Substitutions in an antibody Fv against a RelE/StbE toxin

The target was a bacterial type II toxin-antitoxin system mRNA interferase toxin of the RelE/StbE family.

Target sequence: MDKPCEVYASKRFERQLNKLPRYIQSSIQAWVASVEEEGVRKVRLLKGYHDEPLRGKRRGERSVRLSRAYRLFYTEDEHESFLIIRILEVNKHDY

Starting Fv, with heavy and light chains each numbered sequentially: VH: QVQLQESGPGLVKPSETLSLTCAVSGYSISDFLYVGWIRQPPGKGLEWIGSIDESGDTYYNPSLKSRVTISVDTSKNQFSLKLSSVTAADTAVYYCAGNEDNPFYFENWGQGTLVTVSS VL: QSVLTQPPSVSAAPGQKVTISCSGSSSNSFFNFGSWYQQLPGTAPKLLIYDANNRASGIPDRFSGSKSGTSATLGITGLQTGDEADYYCGTIDISSNKVFGGGTKLEIK

Computed backbone of the complex, before any changes:
């Protein structure tokens, strides 16, 4: 019953993608496929992703833990028939 | 090179607590995103026991949850398993395992240690 | 609650190919995170495949993974006697539990 999700990449993320380690590219691909197939709400239930809303200057964005070092940032916008998920960037967090 | 090594008593009496430690060498345990315990009864398949992530959040197999505690000691570069109220059904090879990069699969495994629950 | 079903055994001759299936209920829809492990006799499991179809470091390309719906498949070509082992699939369920299949014994005849 979840609304279908369409996933889009920002220009910034597109420029990052091929520079990321293979295992991070793989993790992003698995996340995107699952969001499109199952919906973001269901994928958000996976505790390993630690999907949480951001505060302050990044309010309105959410972060997903891809690995110890890498986080994916995205927004969700509701339309009548579906959700638009926009991947903004992936950042490496030096522990 | 990351290495994981289980240690603990190989024989435990019924109703007592099974207690194991996994020593991490080659890297700091704080470099793992996710560490956990898997067991394998003799001649049978793998069963996930539970895990703990970098934030200290624990995840336990529902069939074992009431009896399981997993904890980390970063100062000793170790993590541990306690399984209370054991029975013969808890006889198994116990593996510790972890992943530096992903919470959804186990990349690094210890060699395993047999624990026998003998009545 | 999730159950992953694998055939108990498969067999083939050296040089041939096999597939090993792993299927779950519809509640196991996270096969995009599927993994495969090889367990040689007397040893710990070793990761072969992660995220459905990616080979772990050092795994030769004759090992492959795929998924379709609520199932995953491990493919092995050019079978060698050293491939005789138990093979386990794994994934994560909706409740964030790690789930393993029952294992498949590959016999090389």
């Amino acid at each position: 019953m979840d609304k279908p999700c369409e996933v889009y990449a920002s220009k910034r993320f597109e420029r990052q993608l091929n520079k990321l380690p293979r295992y991070i590219q793989s993790s992003i691909q698995a996340w995107v496929a699952s969001v499109e197939e199952e919906g973001v709400r269901k994928v958000r239930l996976l505790k390993g992703y630690h999907d949480e809303p951001l505060r302050g200057k990044r309010r309105g964005e959410r972060s997903v833990r891809l690995s110890r070092a890498y986080r994916l940032f995205y927004t969700e916008d509701e339309h009548e028939s579906f959700l638009i998920i926009r991947i903004l960037e992936v950042n490496k967090h030096d522990y | 090179q990351v290495q994981l090594q289980e240690s603990g008593p190989g024989l435990v009496k019924p109703s007592e607590t099974l207690s194991l430690t996994c020593a991490v060498s080659g890297y700091s345990i704080s470099d793992f995103l996710y560490v956990g315990w898997i067991r394998q009864p003799p001649g049978k398949g793998l069963e996930w026991i539970g895990s703990i992530d970098e934030s200290g959040d624990t995840y336990y197999n529902p069939s074992l949850k009431s009896r399981v505690t997993i904890s980390v000691d970063t100062s000793k570069n170790q993590f541990s398993l306690k399984l209370s109220s054991v029975t013969a059904a808890d006889t198994a090879v116990y593996y510790c395992a972890g992943n530096e990069d992903n919470p959804f699969y186990f990349e690094n495994w210890g060699q395993g240690t047999l624990v026998t629950v003998s009545s | 609650q999730s159950v992953l079903t694998q055939p108990p055994s498969v067999s083939a001759a050296p040089g041939q190919k096999v597939t090993i299936s792993c299927s779950g209920s519809s509640s196991n829809s996270f096969f995009n995170f599927g993994s495969w492990y090889q367990q040689l006799p007397g040893t710990a499991p070793k990761l072969l495949i992660y995220d459905a179809n990616n080979r772990a470091s050092g795994i030769p390309d004759r090992f492959s993974g795929s998924k379709s719906g609520t199932s995953a498949t491990l493919g092995i070509t050019g079978l060698q006697t050293g491939d005789e082992a138990d093979y386990y699939c794994g994934t994560i369920d909706i409740s964030s539990n790690k789930v393993f299949g029952g294992g498949t014994k590959l016999e090389i005849k």

All structures and outcomes here were predicted by computation, and none was tested experimentally.

Step 1. Per the run, heavy S55→T, heavy F104→Y and light F33→G appeared to compromise predicted binding severely. No reliable complex was modelled. Heavy F104 had rested against target G48 and Y49, and light F33 against target A30, S34, L46 and Y49. Glycine probably left the latter patch uncovered, though its effect was not isolated. The start remained the reference.

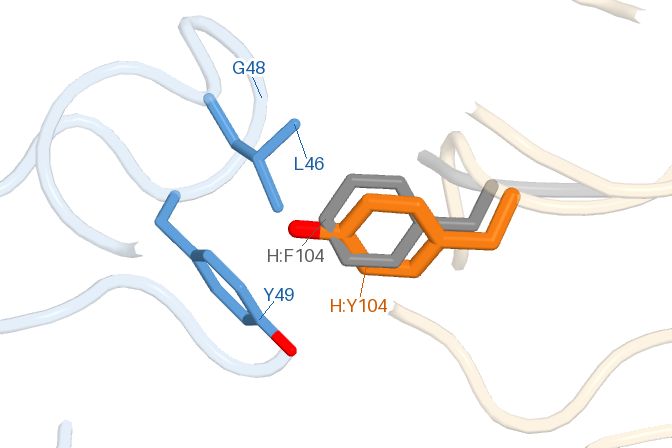
Heavy F104→Y beside target L46, G48 and Y49, with the old side chain gray, the new one orange and target residues blue. Each close-up shows one of several predicted models, with close polar atoms joined by dashes; the text goes by what most predictions agree on, which may be fewer bonds.

Step 2. Per the model, binding after heavy E54→K, light Y50→F and light D93→W moved sharply downward from the reference. The Fv could not be placed with confidence. Heavy E54 had formed a salt bridge with target R65, which lysine may have repelled. Both light positions had only grazed the target, although a bulky tryptophan could also have disturbed its loop.

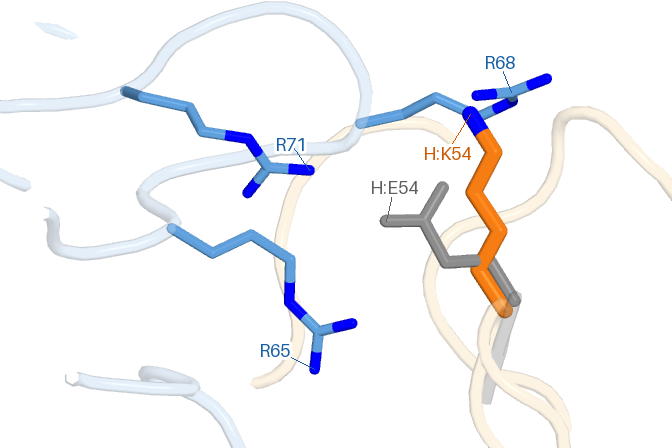
Heavy E54→K, overlaid on the earlier pose, near target R65, R68 and R71.

Step 3. My read on heavy S30→N and heavy Y59→V: probably a gain in predicted affinity. Heavy position 30, in CDR-H1, lost a backbone hydrogen bond to target R68. In CDR-H2, valine only brushed target K47, where tyrosine had packed. Light S27 gained a backbone hydrogen bond to target K42, but the contacts did not readily explain the improvement. This design became the reference.

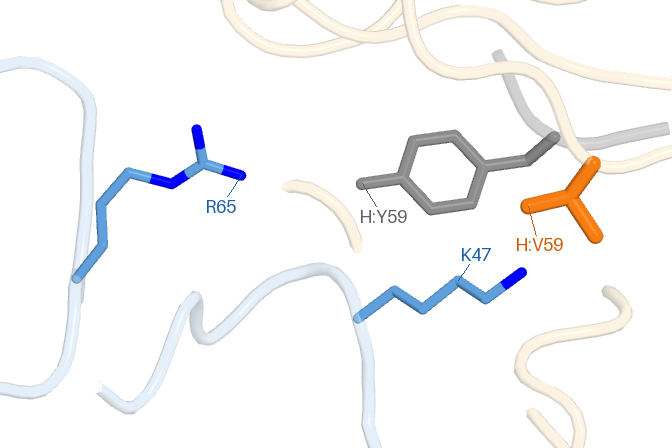
Heavy Y59→V near target K47 and R65.

Step 4. Our calculations indicated that light F30→I, N32→K and N54→D strongly disfavored complex formation. No dependable pose emerged. In CDR-L1, light F30 had lain against target E38, K42 and L46, while light N32 had fitted against target A30 and A33 and hydrogen-bonded to target S34 and E37. A long lysine may have suited that close fit to the helix poorly, despite the nearby acid.

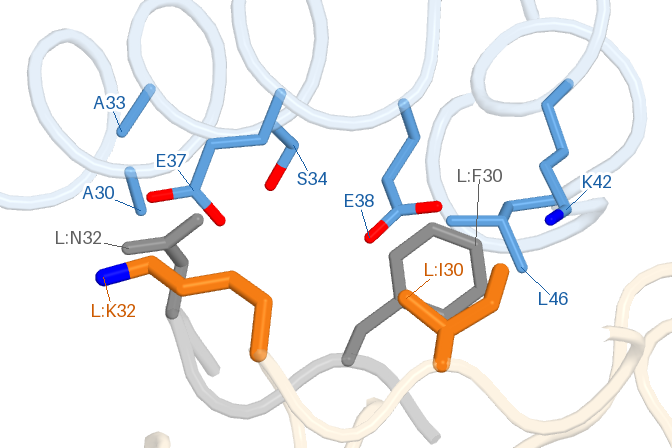
Light N32→K and F30→I with target A30, A33, S34, E37, E38, K42 and L46.

Step 5. Heavy P103→L, heavy F104→Y and light S27→Q in the binder: likely a far poorer binder than the reference, by prediction. The tyrosine kept phenylalanine's contacts with target L46 and Y49, but leucine lost proline's packing against target G48, and light Q27 lost the backbone bond to target K42. Proline's rigidity may have helped to shape CDR-H3.

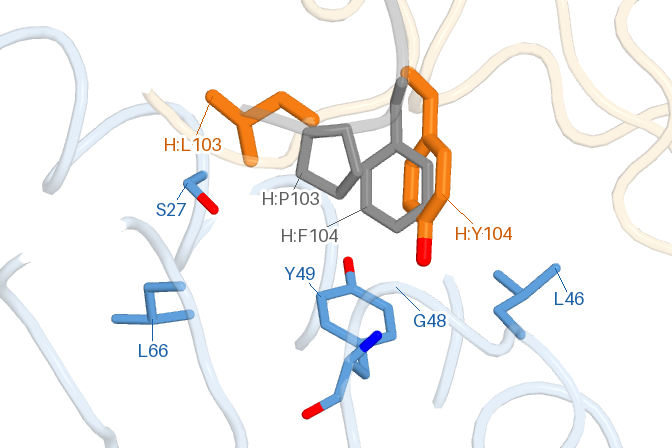
Heavy F104→Y and P103→L near target S27, L46, G48, Y49 and L66.

Step 6. With heavy D101→S, light F33→N and light S96→H, the binder was predicted to bind much less readily. Its placement became uncertain. Heavy D101 had contacted target Y23, and light S96 had hydrogen-bonded to the backbone of target K47. A small, polar asparagine was probably a poor replacement for the light F33 ring against target L46 and Y49.

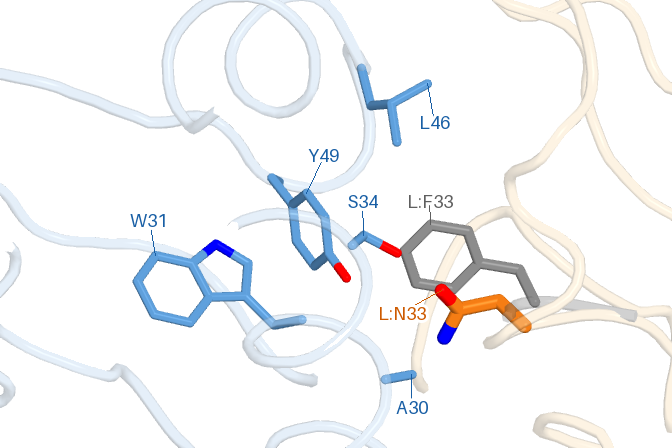
Light F33→N, overlaid on the earlier pose, with target A30, W31, S34, L46 and Y49.

Step 7. Per the run, heavy D31→Y, heavy E54→W and light D51→A appeared to compromise modelled binding. Tryptophan exchanged the salt bridge for packing against target H50 and R65, while heavy position 31 stayed marginal to target R68. In CDR-L2, alanine could not keep aspartate's hydrogen bond to target S26, a plausible part of the cost.

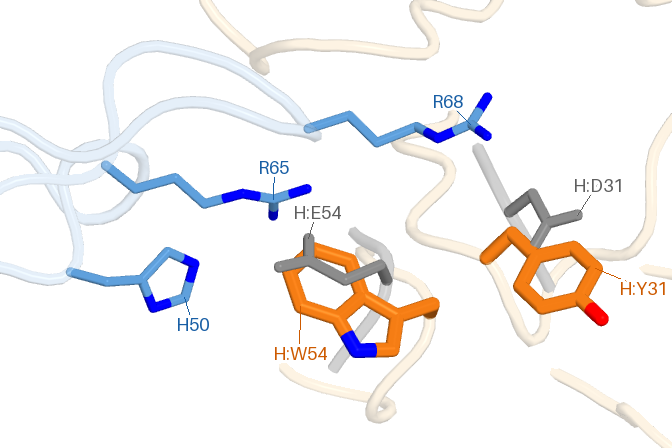
Heavy E54→W and D31→Y near target H50, R65 and R68.

Step 8. Per the model, binding after heavy D57→Q, light N32→L and light S96→Y fell far below the reference. No trustworthy arrangement was found. Leucine resembles asparagine in size but could not supply its side-chain hydrogen bonds to target S34 and E37, and tyrosine may have crowded target K47. Heavy D57 had only skimmed target H50.

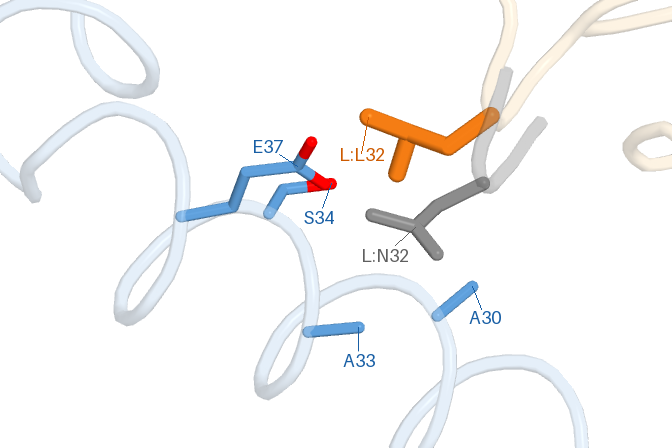
Light N32→L beside target A30, A33, S34 and E37.

Step 9. My read on heavy L33→R and heavy F104→Y: probably a large loss in predicted affinity. Arginine kept leucine's packing against target R65 and S67 and added hydrogen bonds to the backbone of target G48 and L66. However, it brought positive charge close to target R65, which may have outweighed those bonds. Heavy Y104 held target Y49 but lost L46, and heavy P103 left target G48.

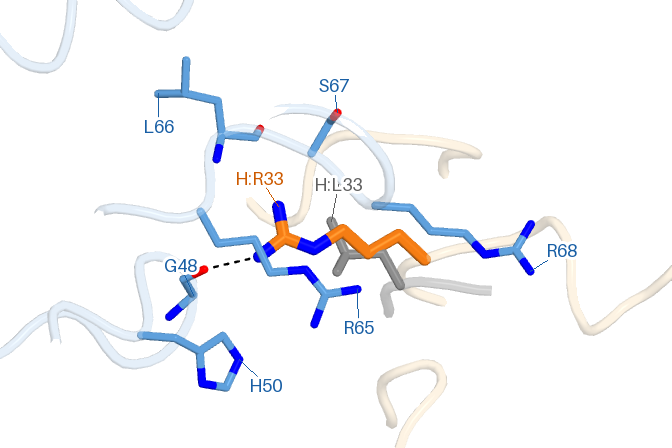
Heavy L33→R among target G48, H50, R65, L66, S67 and R68.

Step 10. Our calculations indicated that light N54→R and S96→G heavily disfavored complex formation. The resulting pose was too uncertain to read. Light N54 had sat at the fringe of target S26, whereas light S96 had both packed against and hydrogen-bonded to target K47. Glycine may have loosened CDR-L3, though the arginine could equally have been responsible.

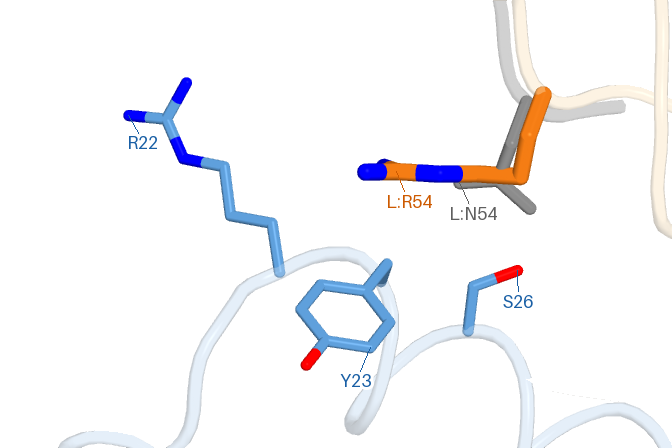
Light N54→R near target R22, Y23 and S26.

Step 11. Heavy E100→V, heavy F104→L and light N54→D in the binder: predicted to bind more poorly than the reference. Leucine reached target Y49 but no longer L46, and heavy L33 lost target R65 and S67. Heavy position 100 remained peripheral. Light D54 gained a hydrogen bond to target S26, apparently too little to offset the lost packing.

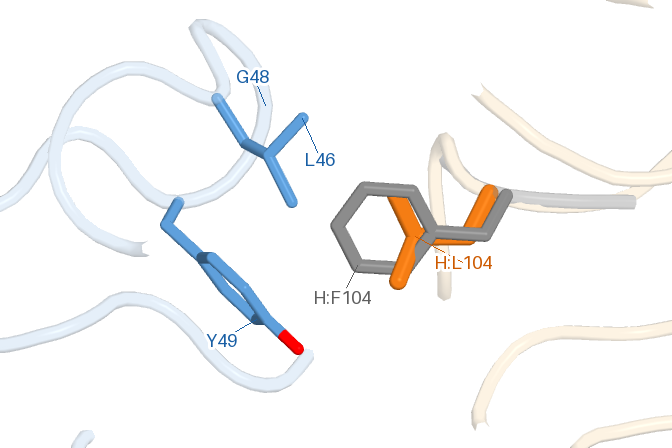
Heavy F104→L beside target L46, G48 and Y49.

Step 12. With light F33→W and I94→L, the binder was expected to bind about as before. Tryptophan retained target S34, L46 and Y49, gave up A30 and added a hydrogen bond to Y49, suggesting that another aromatic ring was tolerated. Light position 94 kept target K42 and exchanged target L45 for E38. Neither substitution was carried forward.

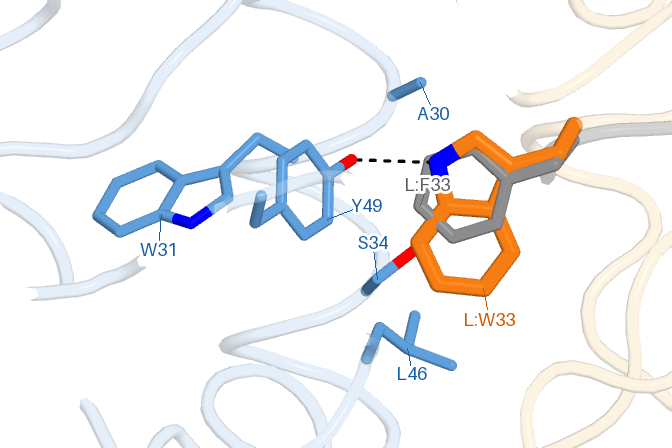
Light F33→W with target A30, W31, S34, L46 and Y49.

Step 13. Per the run, heavy L33→I, heavy F104→P and light D93→N appeared to weaken computed binding. Isoleucine preserved the contacts with target R65 and S67, and light position 93 still only grazed target L46. Proline lost the ring's packing against target L46 and Y49, the likeliest cost, even though heavy N102 gained hydrogen bonds to target S27 and G48.

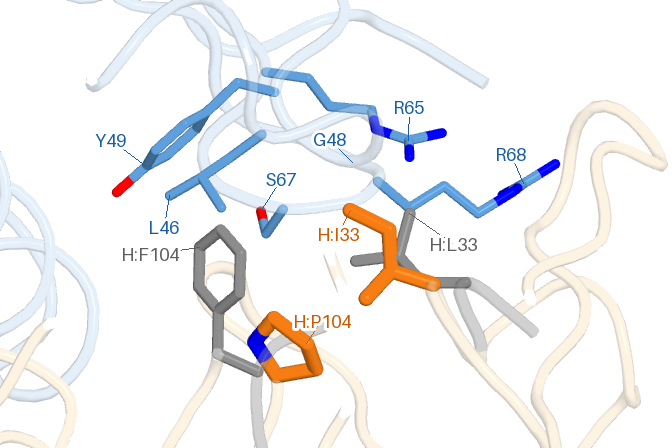
Heavy L33→I and F104→P with target L46, G48, Y49, R65, S67 and R68.

Step 14. Per the model, binding after heavy E54→G, heavy D101→E and light F33→Y moved upward. Tyrosine kept all of phenylalanine's packing and added a hydrogen bond to target Y49. The longer glutamate still met target Y23 and now reached target S67 and hydrogen-bonded to the R68 backbone. Glycine gave up the salt bridge to target R65, and heavy L33 lost its packing, while heavy F32 settled against target R65, R68 and Y95. No single substitution could be credited, and all three entered the reference.

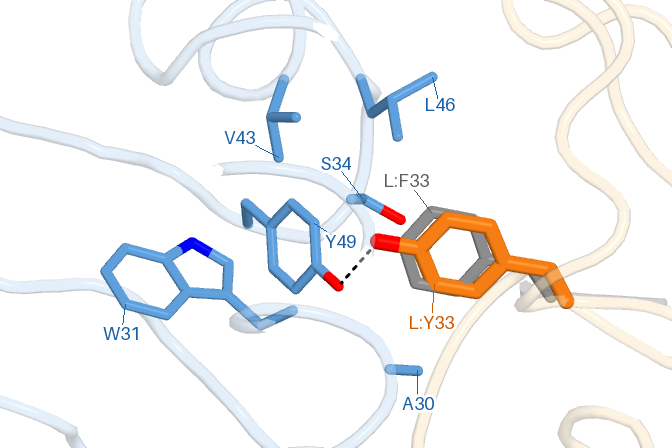
Light F33→Y with target A30, W31, S34, V43, L46 and Y49.

Step 15. My read on heavy N30→M, F32→E and E101→M: probably a steep loss in modelled affinity. Heavy E32 made a salt bridge with target R65 but forfeited the ring's packing across target R65, R68 and Y95. Heavy M101 kept only target Y23, and heavy M30 lost a faint contact with target R68. One new charge pair seemed unable to replace broad packing and a hydrogen bond.

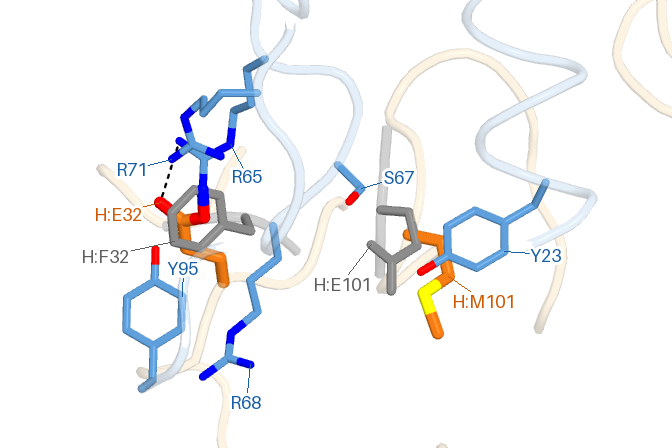
Heavy E101→M and F32→E near target Y23, R65, S67, R68, R71 and Y95.

Step 16. Our calculations indicated that heavy D57→W, light N32→R and light D51→N strongly disfavored complex formation. Tryptophan replaced a salt bridge to target K47 with packing alone. Arginine paired with target E37 but lost asparagine's hydrogen bond to target S34, and light N51 no longer bonded to target S26. The lost polar contacts probably mattered more than the new pairing.

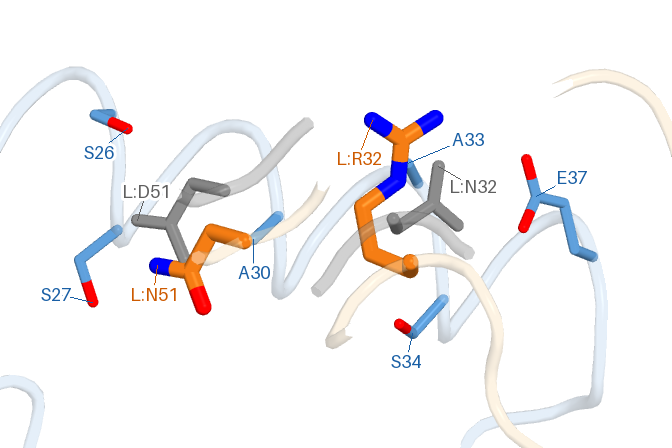
Light N32→R and D51→N with target S26, S27, A30, A33, S34 and E37.

Step 17. Heavy Y27→D, heavy E100→Y and light D51→A in the binder: likely a poorer binder than the reference, as modelled. Heavy D27 turned a glancing contact with target R68 into a salt bridge, and heavy position 100 stayed peripheral. Alanine again removed the hydrogen bond to target S26, while heavy E101 lost target S67 and R68. Either loss could have contributed.

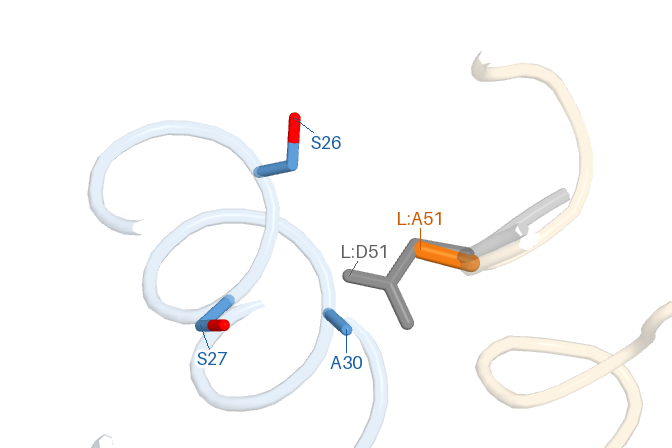
Light D51→A near target S26, S27 and A30.

The best design was that of step 14, predicted to bind far better than the start. It carried heavy S30→N, E54→G, Y59→V and D101→E, with light F33→Y.

Final Fv: VH: QVQLQESGPGLVKPSETLSLTCAVSGYSINDFLYVGWIRQPPGKGLEWIGSIDGSGDTVYNPSLKSRVTISVDTSKNQFSLKLSSVTAADTAVYYCAGNEENPFYFENWGQGTLVTVSS VL: QSVLTQPPSVSAAPGQKVTISCSGSSSNSFFNYGSWYQQLPGTAPKLLIYDANNRASGIPDRFSGSKSGTSATLGITGLQTGDEADYYCGTIDISSNKVFGGGTKLEIK

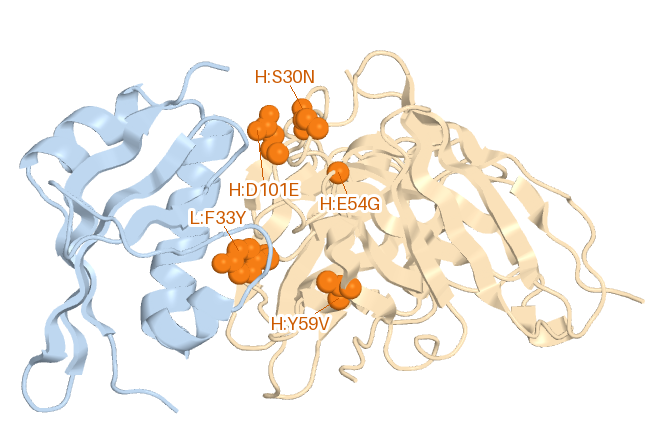
The whole final complex, with the target pale blue, the binder pale orange and side chains that differ from the start as orange spheres.

Against this target, the predictions favored aromatic rings around target Y49: tyrosine at light 33, where phenylalanine and tryptophan also fitted, and phenylalanine at heavy 104, beside heavy P103. Light F30 and I92 covered target L46. Along the target helix, they favored short polar side chains, with light D51 bonding to target S26 and light N32 to target S34 and E37. Target K47 was held by a small light S96 and an acidic heavy D57. Around target R65 and R68, the preferred arrangement was a ring at heavy 32 and glutamate at heavy 101, and the heavy E54 salt bridge was dispensable in that combination.

The predictions disfavored designs that removed those rings, put tyrosine at heavy 104, replaced light N32, D51 or S96, or placed positive charge near target R65. New salt bridges did not rescue designs that lost established contacts. Because every step combined substitutions, these preferences for individual positions remained inferences.